# Side chains at the interface of a SlyX minibinder

Our target was the SlyX protein from Rhodobacterales. The site ran along a helix, from a polar, charged stretch to a more hydrophobic one, and into the loop beyond.

Target sequence: MPFDFRCRTRIESVSNPMTKADEITSIEERLAHTIRMAEDLSEVVAEQAKQIIRLEKQMKAVIEMARNTAQAEGTVTFGDQLPPHW

Starting minibinder, 91 residues: SALAELSPKERTLKFNDLSRINILGQALAGNRRAGALTAAQGVQILEMIKKDYSDKDVKRLIDKFIDLVKTRPPKDLGAEMQREFEAAVSP

Backbone model:
């Protein structure tokens, strides 16, 4: 147990390096920064969703054109190096 | 590199677009190799896809793929497209 924890009232009241207003301001600034980061991330996620939808439409066009030709020949492929889950 | 001097957000989104052009290119190359698409059909598809993008580096990669479809044998197309993609994203 610290010998001096009742002396904390004198040390804490005299040596406080930061006021309560300064602490609140610092927290508010960090919060604002975190909120901006979250908003930026949300925008990236939304744009990535649009990029995925665009890819789906574009790939369907490739496959549909290939299918129309291949119905006379019976072949369709996704190519040699498609991602494993595409 | 098409990714030079971009913010992390911009780099991620541009890399995603370039990577997806390569995915589409590989699908096209495979169907060219299988005889399921003609070169003219391949160019038509790539020109249609190109209209979906405003970014110059993405359009440039698509133009390189169009040139490859016009000039390269189907058996070489996938590997050459992969090489162009890798060059586009390399430092």
């Amino acid at each position: 147990m610290p010998f001096d924890f009742r002396c904390r009232t004198r040390i804490e009241s005299v040596s406080n390096p930061m006021t309560k207003a300064d602490e609140i301001t610092s927290i508010e600034e960090r919060l604002a920064h975190t909120i901006r980061m979250a908003e930026d991330l949300s925008e990236v996620v939304a744009e990535q969703a649009k990029q995925i939808i665009r890819l789906e439409k574009q790939m369907k066009a490739v496959i549909e054109m290939a299918r129309n030709t291949a119905q006379a020949e019976g072949t369709v492929t996704f190519g040699d190096q498609l991602p494993p889950h595409w | 590199s098409a990714l030079a001097e971009l913010s992390p957000k911009e780099r991620t989104l541009k890399f995603n677009d370039l990577s997806r052009i390569n995915i589409l290119g590989q699908a096209l190359a495979g169907n060219r190799r299988a005889g399921a698409l003609t070169a003219a059909q391949g160019v038509q598809i790539l020109e249609m896809i190109k209209k979906d993008y405003s970014d110059k580096d993405v359009k440039r990669l698509i133009d390189k793929f169009i040139d490859l479809v016009k000039t390269r044998p189907p058996k070489d197309l996938g590997a050459e497209m992969q090489r162009e993609f890798e060059a586009a994203v390399s430092p």

Every structure and binding outcome here was predicted by computer, not measured. Each trial made replacements in the working design, meaning the best binder so far.

## Trial 1: p.Ile49Thr

We began in the binder's second helix, where Ile49 rested against target Gln58. With p.Ile49Thr: a worse predicted binder. The variant had no reliable placement, but smaller, more polar threonine may have covered the glutamine less well.

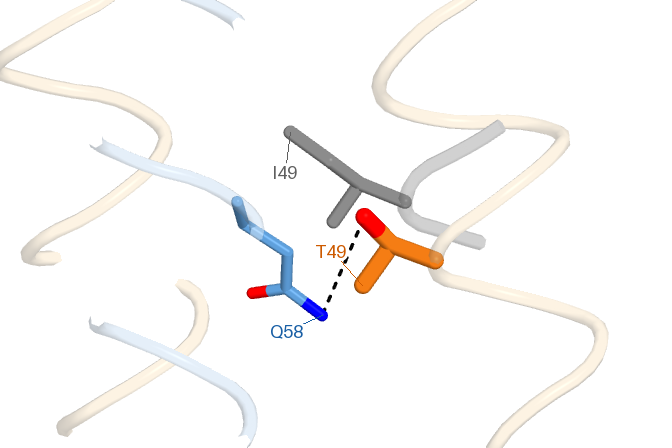
Here is p.Ile49Thr beside target Gln58, with the old side chain gray, the new one orange and target residues blue. Dashes in these pictures mark polar contacts in a single prediction; some don't hold up in repeat predictions, and the text doesn't count them.

## Trial 2: p.Tyr53Gln

Binder Tyr53, in a loop, lay against target Arg54 and hydrogen-bonded to target Gln58. The modelled interaction of the p.Tyr53Gln variant lost strength against the working design. Its contacts were uncertain; glutamine can hydrogen-bond, but probably could not replace the ring's broad surface.

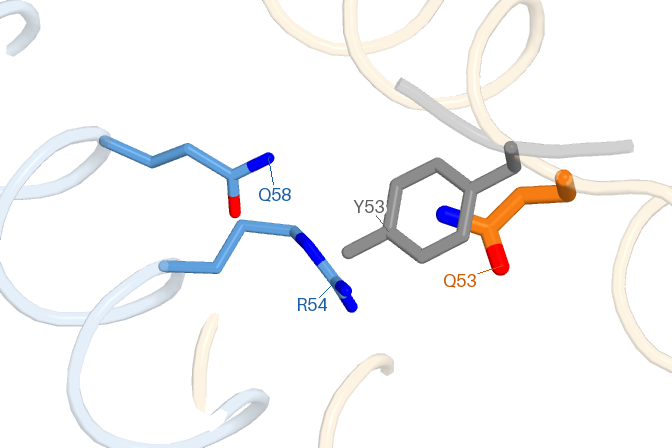
This is p.Tyr53Gln with target Arg54 and Gln58.

## Trial 3: p.Asp17His/p.Asn31Thr

On the binder's first helix, Asp17 hydrogen-bonded to target Gln51 and formed a salt bridge with target Arg54, while Asn31 touched target Ala66. With both replacements introduced, what we got was a decline in predicted binding. No dependable arrangement emerged. Losing the negative charge was a plausible cause, though neither replacement was tested alone.

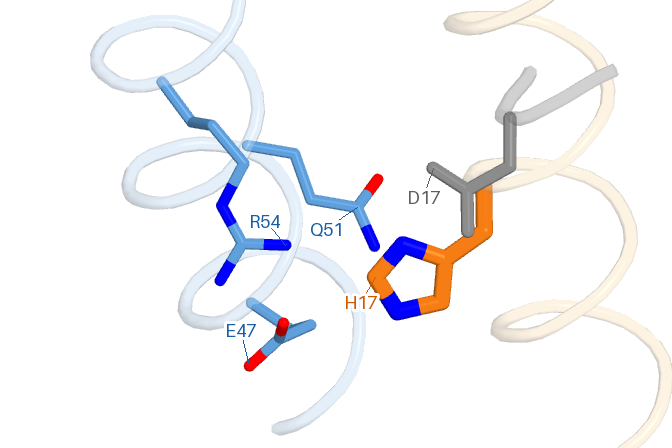
We see p.Asp17His with target Glu47, Gln51 and Arg54.

## Trial 4: p.Asn16Gln/p.Gln26Lys

In the same helix, binder Asn16 hydrogen-bonded to target Gln51, and binder Gln26 had no steady partner. Computed affinity following the pair turned out lower. Without a trustworthy complex, contacts could not say whether the longer amide, the added charge or their combination was responsible.

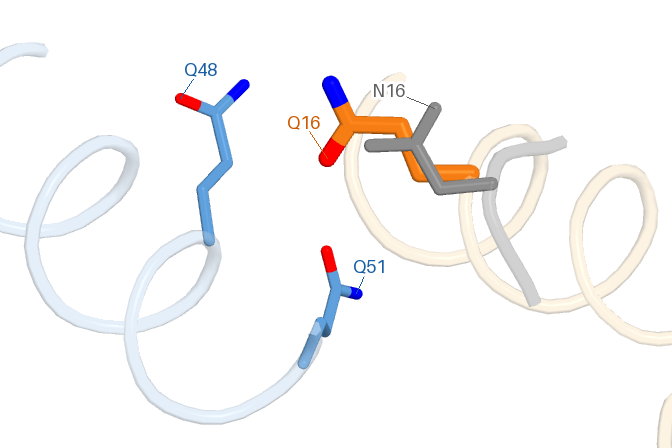
Here p.Asn16Gln appears with target Gln48 and Gln51.

## Trial 5: p.Leu13Met/p.Ala36Leu

Binder Leu13, in the first helix, met target Glu47, and binder Ala36, in a loop, met target Ala66. They also made backbone hydrogen bonds with target Gln51 and Thr69, respectively. The short version for this pair: likely worse binding. The new geometry was unresolved; a more flexible methionine or a crowded loop could have contributed.

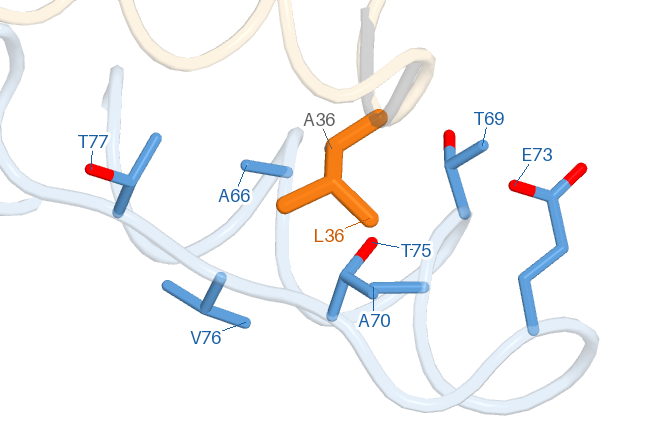
This overlays p.Ala36Leu on the earlier design's pose, near target residues including Ala66 and Thr69.

## Trial 6: p.Ile45Leu

In the second helix, binder Ile45 sat against target Val62 and Met65. With p.Ile45Leu: a far better predicted binder, which became the working design. Leucine kept both contacts and added target Ala61. The two side chains are isomers, so the gain probably came from shape: branching farther from the backbone seemed to suit this hydrophobic patch, and leucine also favors helices.

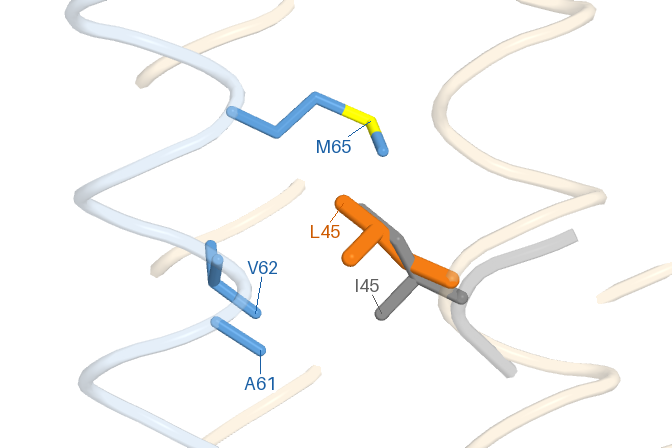
Here is p.Ile45Leu with target Ala61, Val62 and Met65.

## Trial 7: p.Thr12Glu/p.Ile49Gln

Binder Thr12, in the first helix, only grazed target Gln48, while binder Ile49 leaned on target Gln58. The variant's predicted interaction lost a great deal of strength against the working design. Its position was uncertain. A polar residue at 49 again accompanied a loss, but the new glutamate might have shared the blame.

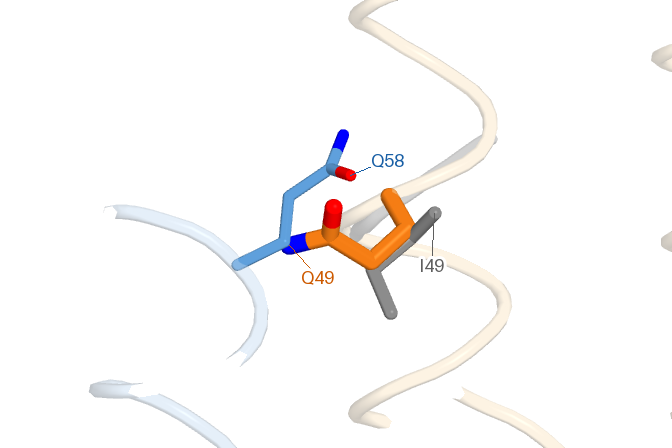
This shows p.Ile49Gln on the earlier design's pose, beside target Gln58.

## Trial 8: p.Leu13His

Binder Leu13, against target Glu47, now changed alone. With p.Leu13His introduced, what we got was a steep decline in modelled binding. No new contacts could be trusted. Even glutamate has a nonpolar stem, and leucine may have fitted it better than a rigid, polar ring did.

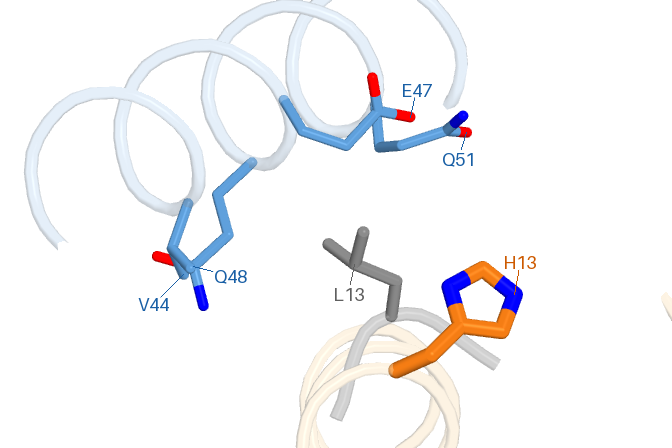
We see p.Leu13His among target Val44, Glu47, Gln48 and Gln51.

## Trial 9: p.Asn16His/p.Ile49Tyr

Rings replaced binder Asn16 and Ile49, the respective partners of target Gln51 and Gln58. Predicted affinity following these replacements turned out far lower. The complex was poorly defined, and either ring might have been too bulky for its place.

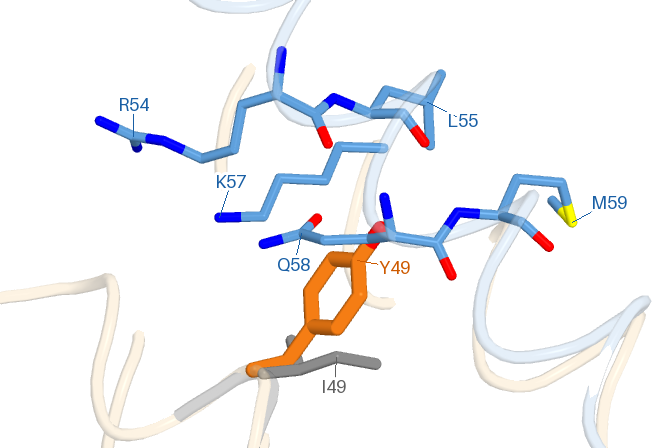
Here p.Ile49Tyr is laid onto the earlier design's pose, with target Arg54, Leu55, Lys57, Gln58 and Met59.

## Trial 10: p.Leu45Gly

Binder Leu45 covered target Ala61, Val62 and Met65. The short version for p.Leu45Gly: likely much worse binding. The variant found no convincing fit. Having no side chain, glycine presumably left the patch bare and may have loosened the helix.

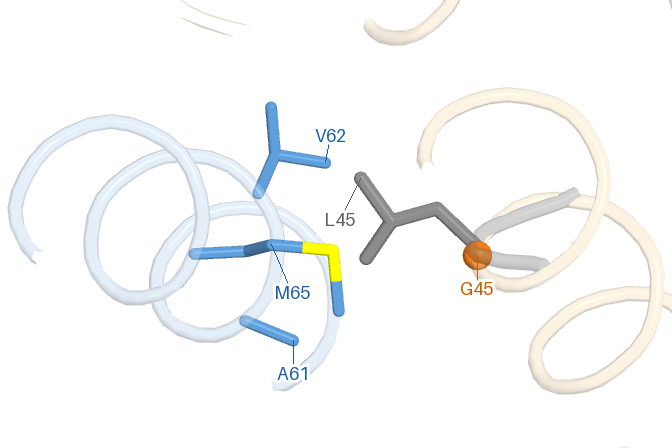
This places p.Leu45Gly on the earlier design's pose, by target Ala61, Val62 and Met65.

## Trial 11: p.Leu24Pro/p.Gln44Ala

Binder Leu24, in the first helix, nestled among target Leu55, Gln58 and Met59; binder Gln44, in the second, brushed target Met65. With both replacements: a far worse predicted binder. Its contacts were unresolved. Proline tends to break helices, making it the natural suspect, although this trial did not isolate it.

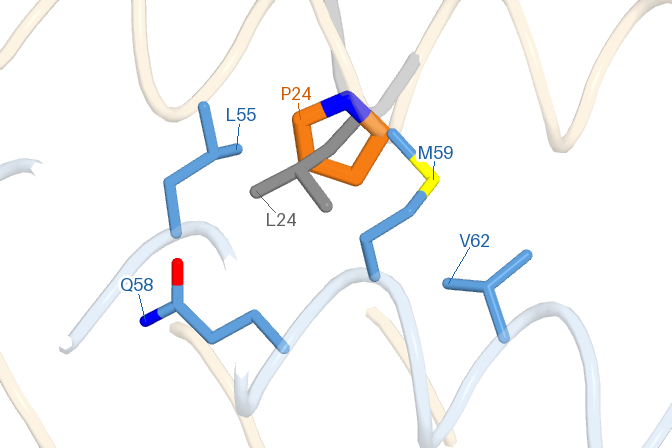
We see p.Leu24Pro on the earlier design's pose, with target Leu55, Gln58, Met59 and Val62.

## Trial 12: p.Asn16Thr

Binder Asn16, with its hydrogen bond to target Gln51, was next. The computed interaction of the p.Asn16Thr variant lost much strength against the working design. There was no reliable structure to inspect, but threonine's short, branched side chain may have failed to reach where an amide could.

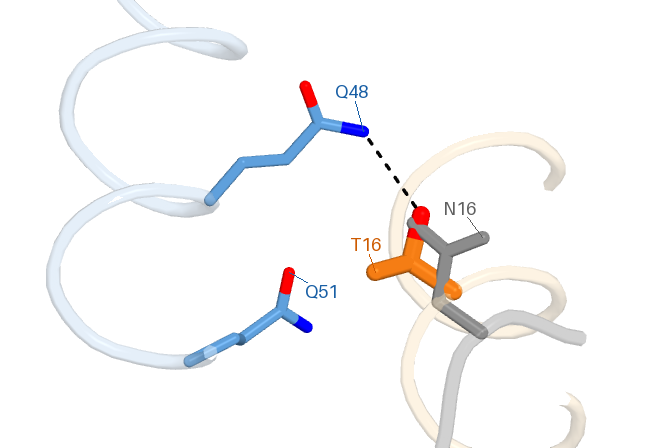
This is p.Asn16Thr beside target Gln48 and Gln51.

## Trial 13: p.Glu5Gly/p.Arg20His

Binder Glu5, in a loop, had no lasting target contact, and binder Arg20, in the first helix, touched target Leu55. With both replacements introduced, what we got was an improvement in predicted binding, and both joined Leu45 in the working design.

Gly5 likewise lacked a steady partner, whereas His20 lay against target Gln51, Ile52 and Leu55. The compact ring may have fitted better where the polar and hydrophobic stretches met, but its share of the gain was never separated from glycine's.

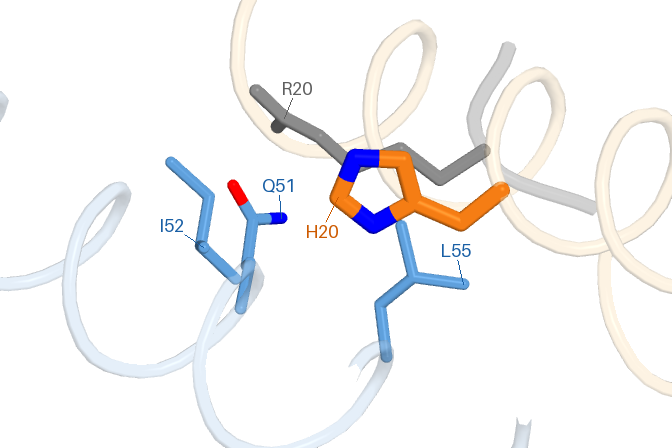
Here is p.Arg20His with target Gln51, Ile52 and Leu55.

## Trial 14: p.Leu24Gln/p.Asn31Val

Binder Leu24 contacted target Leu55, Gln58 and Met59, and binder Asn31 contacted target Ala66. Modelled affinity following this pair turned out far lower. No clear binding mode emerged. Putting a polar amide among largely hydrophobic neighbors was probably costly, though valine could also have hurt.

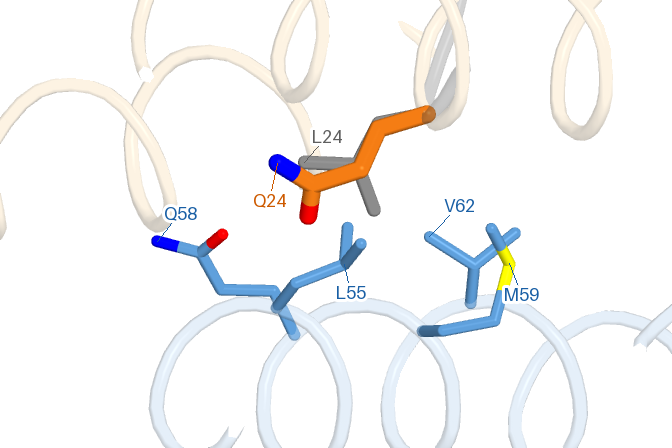
This overlays p.Leu24Gln on the earlier design's pose, with target Leu55, Gln58, Met59 and Val62.

## Trial 15: p.Gln44Gly

Binder Gln44 made only glancing contact with target Met65. The short version for p.Gln44Gly: likely no real change in binding, so the working design stayed. Glycine made no steady contact, suggesting that the original one had contributed little.

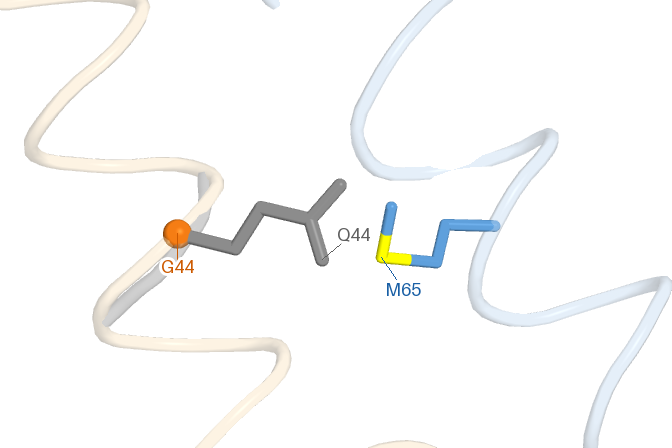
We see p.Gln44Gly near target Met65.

## Trial 16: p.Ala34His

Binder Ala34, late in the first helix, just reached Val76 in the target's loop. With p.Ala34His: essentially no change in predicted binding, and the replacement was not kept. Histidine found no lasting partner, so its extra bulk apparently went unused.

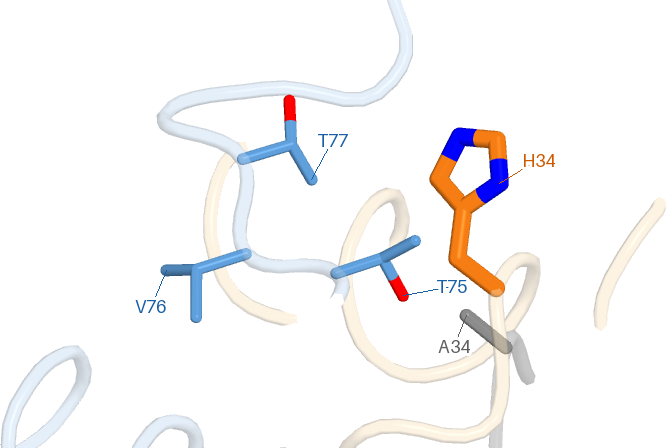
This is p.Ala34His with target Thr75, Val76 and Thr77.

## Trial 17: p.Asn16Gln

Binder Asn16, hydrogen-bonded to target Gln51, was lengthened by one carbon. The predicted interaction of the p.Asn16Gln variant kept about the strength of the working design, which retained asparagine.

Glutamine preserved that bond, added hydrogen bonds to target Gln48, including its backbone, and rested against both residues. Elsewhere, binder Asp17 gained packing with target Gln51, while binder Ile23 lost its contact with target Leu55, so gains and losses may have cancelled. This cast suspicion on p.Gln26Lys in trial 4, although the surrounding design had differed.

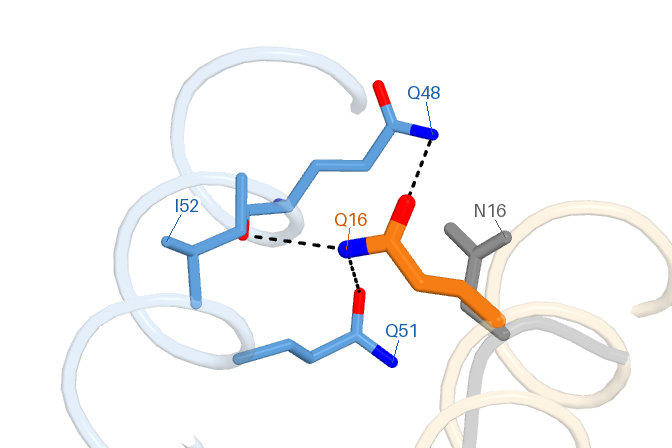
Here is p.Asn16Gln with target Gln48, Gln51 and Ile52.

## The final design: p.Glu5Gly/p.Arg20His/p.Ile45Leu

The best design overall carried these three replacements. It was predicted to bind far better than the start, with a confidently modelled interface.

Final sequence: SALAGLSPKERTLKFNDLSHINILGQALAGNRRAGALTAAQGVQLLEMIKKDYSDKDVKRLIDKFIDLVKTRPPKDLGAEMQREFEAAVSP

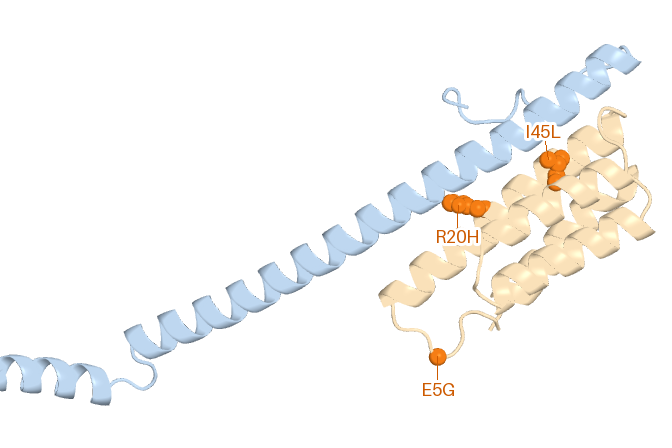
The whole complex shows the target in pale blue, the binder in pale orange and the side chains that differ from the start as orange spheres.

So what did this target want? Along its hydrophobic stretch, the predictions favored leucine at binder position 45, the clearest single gain. They also favored keeping binder Leu13 and Ile49 nonpolar and Tyr53 aromatic, even opposite polar target residues. Support for binder Leu24 and His20 came only from paired replacements.

Around target Gln51 and Arg54, the predictions favored an amide at binder position 16, either asparagine or glutamine, and, less certainly, the acidic Asp17. Binder Lys9, Leu37, Gln41 and Asp52 also made contacts but were never varied, while peripheral positions 34 and 44 each tolerated a change.

The things to avoid, by these predictions, were glycine at 45, threonine at 16, polar replacements for the binder's packing residues and, probably, proline within a contact helix.